How do you grip a patch where acidic and basic side chains sit right beside greasy ones? That is the problem this UspA domain-containing protein poses for an antibody Fv, across a helix, a strand and their neighbouring loops. All structures and outcomes here come from a structural model, so they are plausible predictions that nobody has measured.

Target: MMNRIFVAVDDSSPALAAATFAIRLVLEQPAELHFVTINEPGRDSDIILRYVSSLAADAGVAASVEKCDGDHPFDALLVAAQLWKADLIIMGRSDMRRPGQPYVGSQTEHLLEFTHLPVLVVPDPEKSPQ

Starting antibody: VH: QVQLQESGPGLVAPSQSLSITCTVSGFSLTSSLINWVRQPPGKGLEWLGMISSRGNTYYNSALKSRLSISKDNSKSQVFLKMNSLHTDDTARYYCARDENLFMQYWGQGTTLTVSS VL: DIVLTQSPASLSASVGETVTITCRASGNIYSSLAWYQQKQGKSPQLLVYYASNLADGVPSRFSGSGSGTQYSLKINSLQPEDFGSYYCQHVSYQYVTFGGGTKLEIK

Modelled complex:
């Protein structure tokens, strides 16, 4: 049973799909929900976190948030997940896309290579076949 | 170390305009959200607005028509401007930096008195 | 927009007592609430975030609790440095709101 769900988000469609999926998961099976974004210059990280927190609240789900700083943002993300004692990492396929080709991006590949946690990768619902 | 410091005119006549500057150090405005909050004498805290790292602005709806927030990232400065001042605008004015949605770092504030 | 109502507006207590301050929201805020302490003449300081997490350096005699529309700040075994004003705060997507405040005075 996944009790502590750590969601990496940004302002992209796949990341918002990941947030929405995580919220639906918590509605089905109660768990602690934590949204994390990488704090980079030129990105409105605080606004991103406020937005996903409001999506959770509108759905009736409590969630906490975190900004990750650092020179190596994905390593900082993994450390944050460990410190928060996550059971599951959820993220979107927010990589460079080529038409007609399924692709797990280099950031996702980096995370998968170095984490001991289960990782759920949520595809962009606009591009997913049903 | 994170620091914020407000500076302003101190005393302004009614109907004139206010400009208060928040000077920051120990962090970059390109990666931080800054709030403006005021406190009239003997009263509670009132949120005025905020400016995001990208420069998007959000305002208290009751004051929106009179407020303007801007910044200069290279000078590490955030500016609060308020037009058409009333005596009710007499207050201590603070800037504060968010840490994970909540205002962890505050300036010491600057007092504005609106009096004829 | 969400309105926060604090009670009591003022409270007198002695050193060593335990006090509770409440913050009531006009709608469910899902623990998106913080508590601030303001000593006279000083800037506010964050005490509690996300309803129940203590900010760094805050003594363990402070605790936050609540959910939905009702939240509380409890101060066990009051110390002389605890007297001052307390504010709850809600953060929404594009706005922030504060409660009216509670002044905690020495009896």

Numbering is sequential along each chain. At the start, the second heavy-chain loop surrounds target Asp44, both antibody chains meet target Arg50 on the helix, and the light chain reaches on toward target Ala57 and Val65. Each trial modifies the working design, the best one so far.

Trial 1 makes heavy-chain S52D+R54Q+N100H, and the predicted effect is strongly negative. Ser52 and the Arg54 backbone originally hydrogen-bond to target Asp44, and Asn100 to the backbone of target Lys67. The variant has no reliable pose. An acid beside Asp44 may be repelled, but the changes can't be separated.

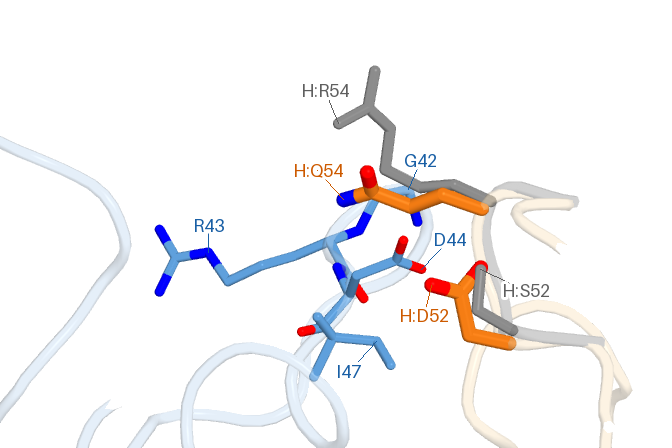
Heavy-chain R54Q and S52D overlaid on the earlier pose by target Gly42, Arg43, Asp44 and Ile47, with old side chains gray, new ones orange and the target blue. In every panel, a dashed line is a polar contact in that particular model; the discussion ignores those that don't recur across predictions.

With heavy-chain L33F+R54Q+Y58L in trial 2, computed binding drops sharply. Leu33 and Tyr58 both rest against target Ile47, while Arg54 lies along target Gly42 to Asp44. The model can't place the variant, perhaps because the fit around Ile47 is disturbed.

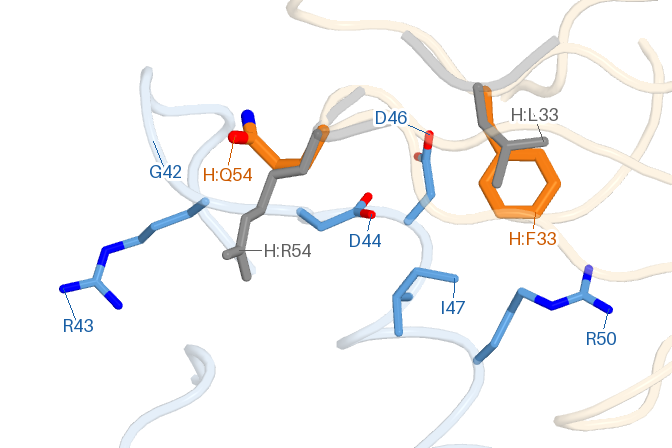
Heavy-chain R54Q and L33F near target Gly42 to Asp44, Asp46 and Ile47.

Trial 3, heavy-chain L33H with light-chain S92I+Y93R, is far less likely to bind, by the model. Light-chain Ser92 normally offers its backbone to target Arg50, and Tyr93 leans on target Arg50 and Tyr51. No convincing complex forms, and charge repulsion near Arg50 is one possible cause.

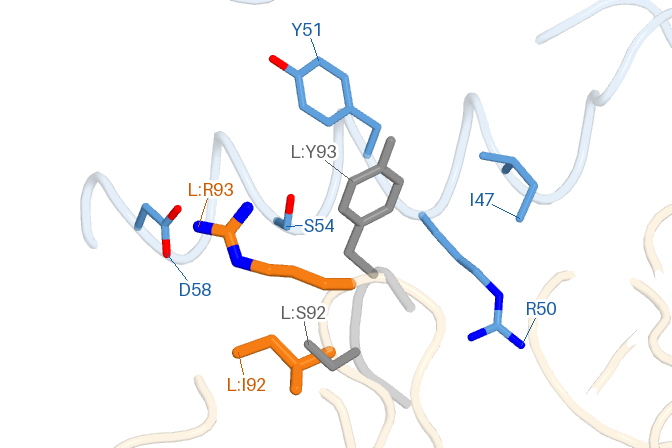
Light-chain Y93R and S92I on the earlier pose, near target Arg50, Tyr51 and Ser54.

Trial 4 combines heavy-chain R54Y with light-chain Y50R+V91W and is predicted to bind more weakly. In the working design, light-chain Tyr50 covers target Ser64 and Val65, and Val91 meets target Arg50. Tryptophan could crowd that arginine, though the new pose is too uncertain to tell.

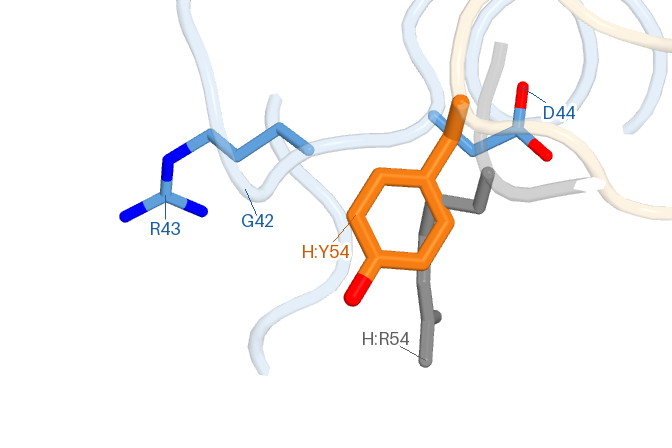
Heavy-chain R54Y beside target Gly42, Arg43 and Asp44.

Heavy-chain S31D, trial 5, sends computed binding far down. The serine only grazes target Asn39 and Lys67, yet aspartate leaves no dependable pose. Those faint contacts don't explain so large a loss.

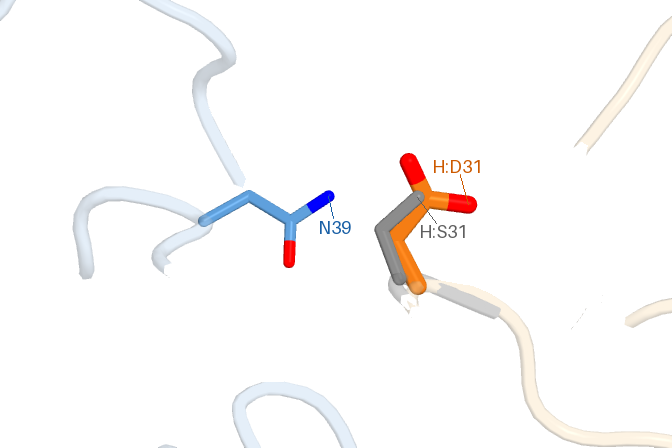
Heavy-chain S31D beside target Asn39.

Trial 6 isolates heavy-chain L33F, with a strongly negative predicted effect. Leucine nestles against target Asp46 and Ile47, whereas the phenylalanine variant can't be placed. The rigid ring probably doesn't fit, which alone could account for trial 2.

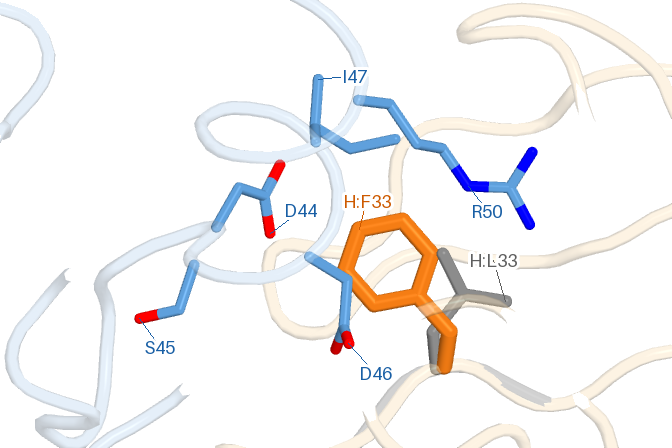
Heavy-chain L33F on the earlier pose, near target Asp46, Ile47 and Arg50.

In trial 7, heavy-chain T30S+S32G+D98W is predicted to bind much more weakly. Beforehand, Thr30 bonds backbone to backbone with target Gly42, Ser32 brushes target Asp46, and Asp98 forms a salt bridge with target Arg50. The new arrangement is unresolved. Losing the bridge may outweigh relieving Asp98's like-charge contact with Asp46.

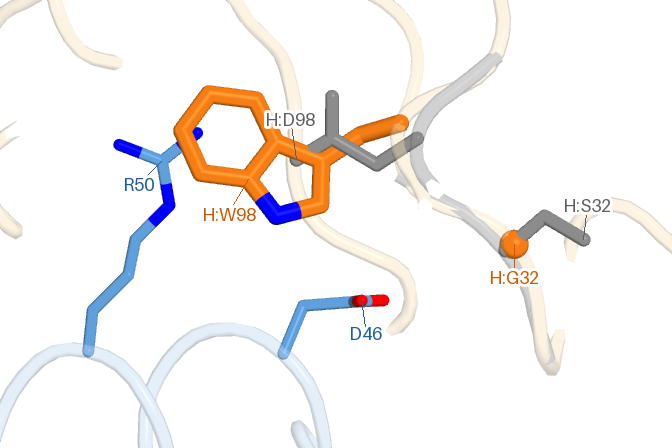
Heavy-chain D98W and S32G on the earlier pose, by target Asp46 and Arg50.

Trial 8 is heavy-chain L101F, and computed binding falls steeply. Leucine sits among target Leu49, Arg50 and Val65, between helix and strand. Phenylalanine is hydrophobic too but yields no credible pose, suggesting that shape matters here.

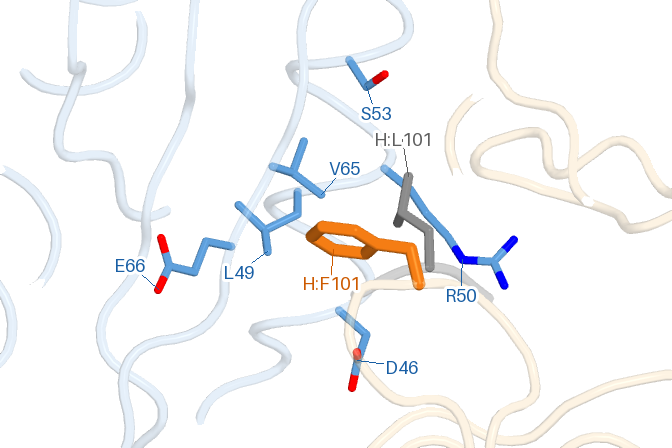
Heavy-chain L101F on the earlier pose, among target Leu49, Arg50 and Val65.

Heavy-chain L33R in trial 9 is much less likely to bind, by the model. Leucine's packing against target Asp46 and Ile47 gives way to an unsettled complex, even though arginine could in principle pair with the acid. Taken with phenylalanine and histidine, this suggests a preference for a compact aliphatic residue.

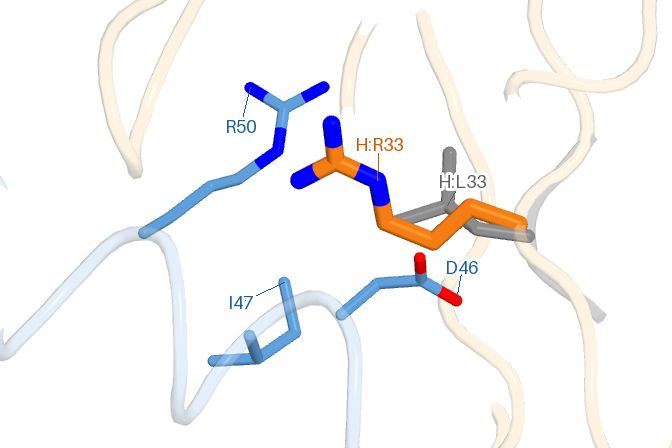
Heavy-chain L33R on the earlier pose, near target Asp46, Ile47 and Arg50.

Trial 10 makes light-chain Y95H, and the predicted effect is positive. Both rings merely skim target Arg50, so the contacts offer no explanation. His95 joins the working design.

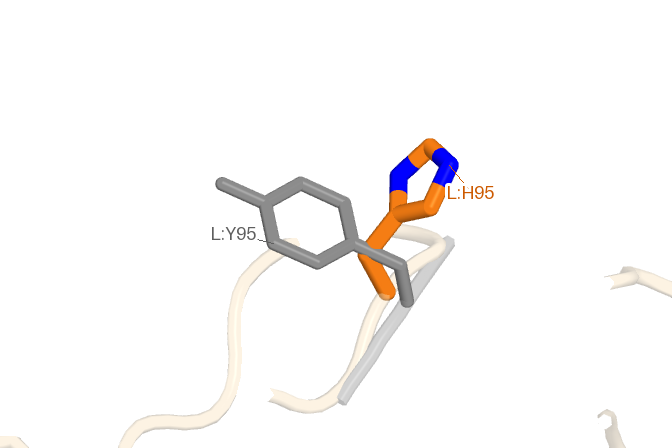
Light-chain Y95H, with no target residue near enough to draw.

With light-chain S32N in trial 11, computed binding goes up. Serine has no steady contact, while the longer asparagine just reaches target Ser53, Ala57 and Ala63. Elsewhere, the heavy-chain Ser31 backbone gains a hydrogen bond to target Lys67, and light-chain Tyr93 picks up target Ile47, so the antibody may seat more snugly. Asn32 is kept.

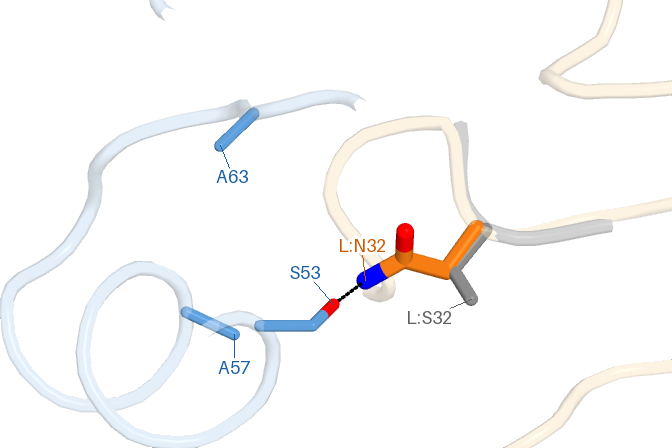
Light-chain S32N near target Ser53, Ala57 and Ala63.

Trial 12, heavy-chain S52L+R54H with light-chain Y93W, is predicted to bind far more weakly. Ser52 and Arg54 hold the target loop at Asp44, and Tyr93 spans target Ile47, Arg50 and Tyr51. Their replacements give no trustworthy pose. Leucine's inability to replace the serine's hydrogen bond may contribute.

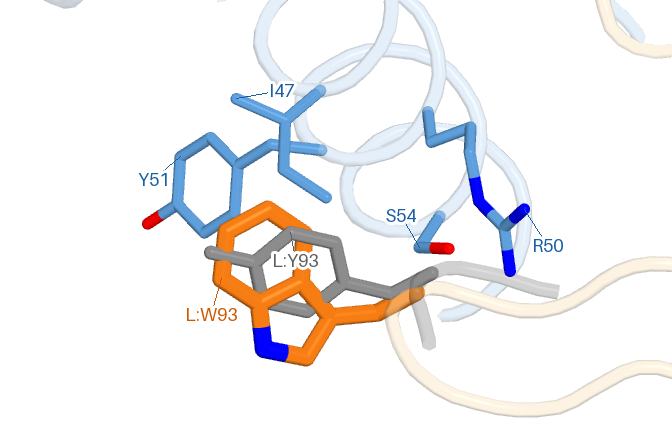
Light-chain Y93W near target Ile47, Arg50, Tyr51 and Ser54.

For heavy-chain M50Q+S53Q with light-chain N32L, trial 13, the predicted effect is negative. Gln50 hydrogen-bonds to target Arg50 where methionine packed. Gln53 keeps its backbone bond to target Asp44 but trades serine's other bonds, to target Arg43 and Asp44, for packing and a bond to target Asp46. Leu32 makes the same glancing contacts as asparagine. Heavy-chain Thr30 gains contact with target Pro41 and Gly42, while light-chain Ser92 loses its bond to Arg50. The new contacts apparently don't repay the lost ones.

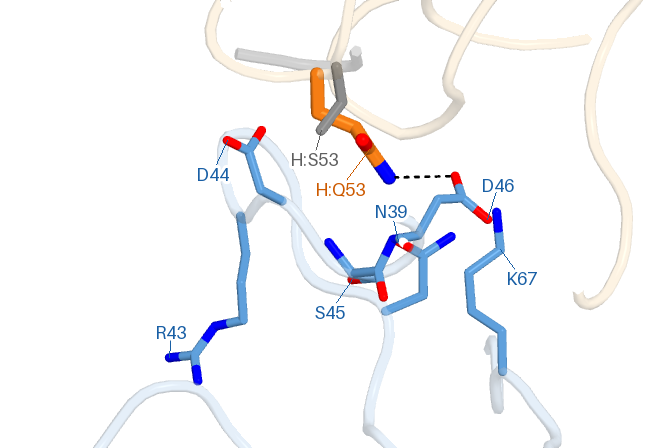
Heavy-chain S53Q near target Arg43, Asp44 and Asp46.

Heavy-chain S32Y in trial 14 leaves computed binding about level. Serine hardly reaches target Asp46 and Lys67, whereas tyrosine lies against Lys67 and hydrogen-bonds to target Asp69. Heavy-chain Ser31 loses its backbone bond to target Asn39, perhaps cancelling the gain. The change is not kept.

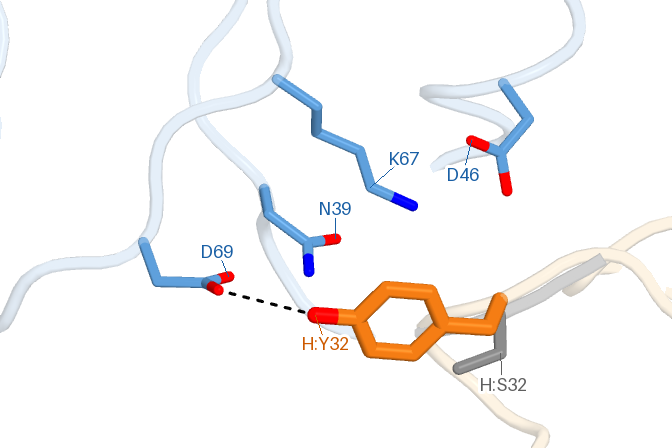
Heavy-chain S32Y with target Asn39, Asp46, Lys67 and Asp69.

Trial 15 is light-chain S92G, and the predicted effect is neutral. The bond to target Arg50 comes from the backbone and survives, which probably explains the tolerance, although light-chain Tyr93 lets go of target Ile47. The working design stays as it is.

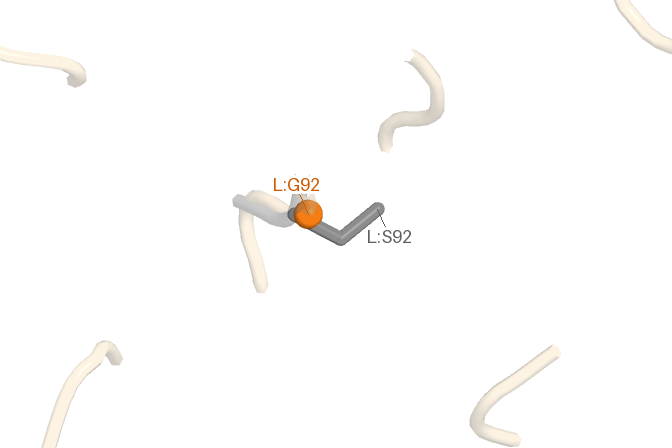
Light-chain S92G, with no target residue within drawing range.

With heavy-chain S52N, trial 16 is far less likely to bind, by the model. Serine bonds to target Asp44 while tucked against target Ile47, and asparagine leaves the pose undetermined. As with the aspartate and leucine tried in combination, anything larger may simply lack room.

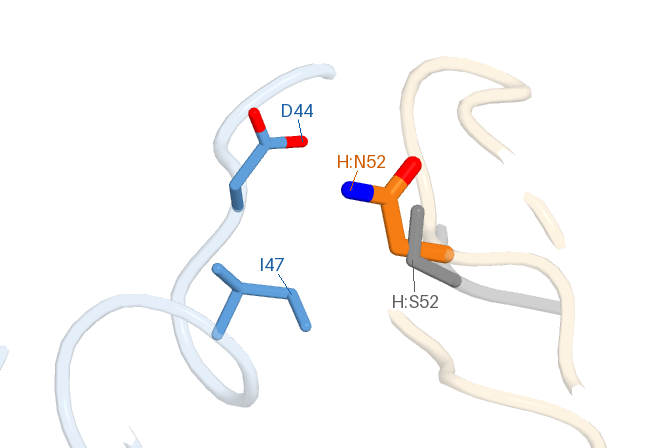
Heavy-chain S52N beside target Asp44 and Ile47.

Trial 17 makes light-chain Y30V+S92G+V96T and is predicted to bind more tightly. Val30 retains tyrosine's packing against target Ala57 and Gly60 to Ala62, and Gly92 retains the backbone bond to target Arg50. Thr96 hydrogen-bonds to that arginine, which valine only brushed. The light-chain His95 backbone now bonds to it too, while Tyr93 loses target Ile47. Adding a hydroxyl without adding bulk is an appealing explanation, but V96T is never tested alone. All three changes are kept.

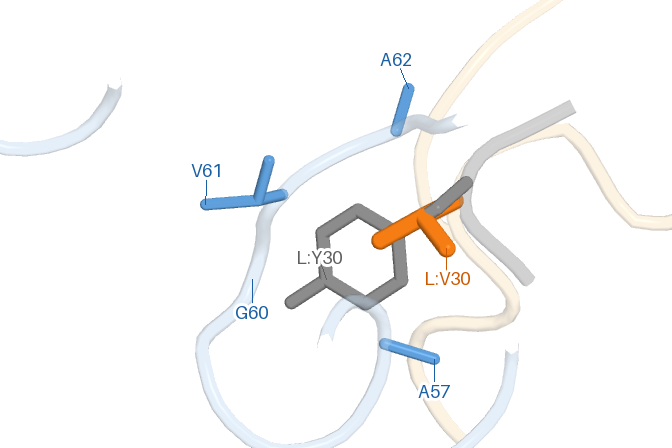
Light-chain Y30V with target Ala57, Gly60, Val61 and Ala62.

The best design overall carries light-chain Y30V+S32N+S92G+Y95H+V96T with the heavy chain unchanged, and is predicted to bind much more tightly than the start. In its modelled complex, light-chain Asn32 hydrogen-bonds to target Ser53.

Final antibody: VH: QVQLQESGPGLVAPSQSLSITCTVSGFSLTSSLINWVRQPPGKGLEWLGMISSRGNTYYNSALKSRLSISKDNSKSQVFLKMNSLHTDDTARYYCARDENLFMQYWGQGTTLTVSS VL: DIVLTQSPASLSASVGETVTITCRASGNIVSNLAWYQQKQGKSPQLLVYYASNLADGVPSRFSGSGSGTQYSLKINSLQPEDFGSYYCQHVGYQHTTFGGGTKLEIK

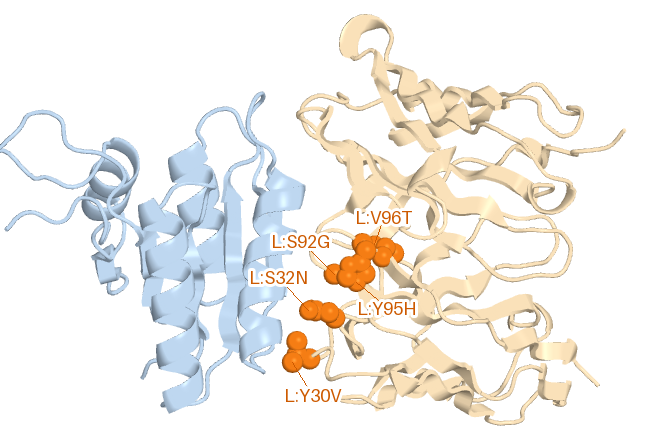
The final complex, with the target pale blue, the antibody pale orange and changed side chains as orange spheres.

For this target, the predictions favor small hydrogen-bond donors around target Asp44, supplied by heavy-chain Ser52, Ser53 and Asn56, with Arg54 lying along the loop. They favor leucine at heavy-chain 33, against target Ile47, and at heavy-chain 101, between target Leu49 and Val65. Target Arg50 is the hub, receiving a salt bridge from heavy-chain Asp98, packing from heavy-chain Met50 and light-chain Val91 and Tyr93, and hydrogen bonds from light-chain Thr96 and nearby backbone.

They argue against phenylalanine in either leucine site, arginine at heavy-chain 33, extra bulk at heavy-chain 52 and aspartate at heavy-chain 31. The modelled gains lie in the light chain, with modest polar side chains at positions 32, 95 and 96, where the starting residues make little or no contact.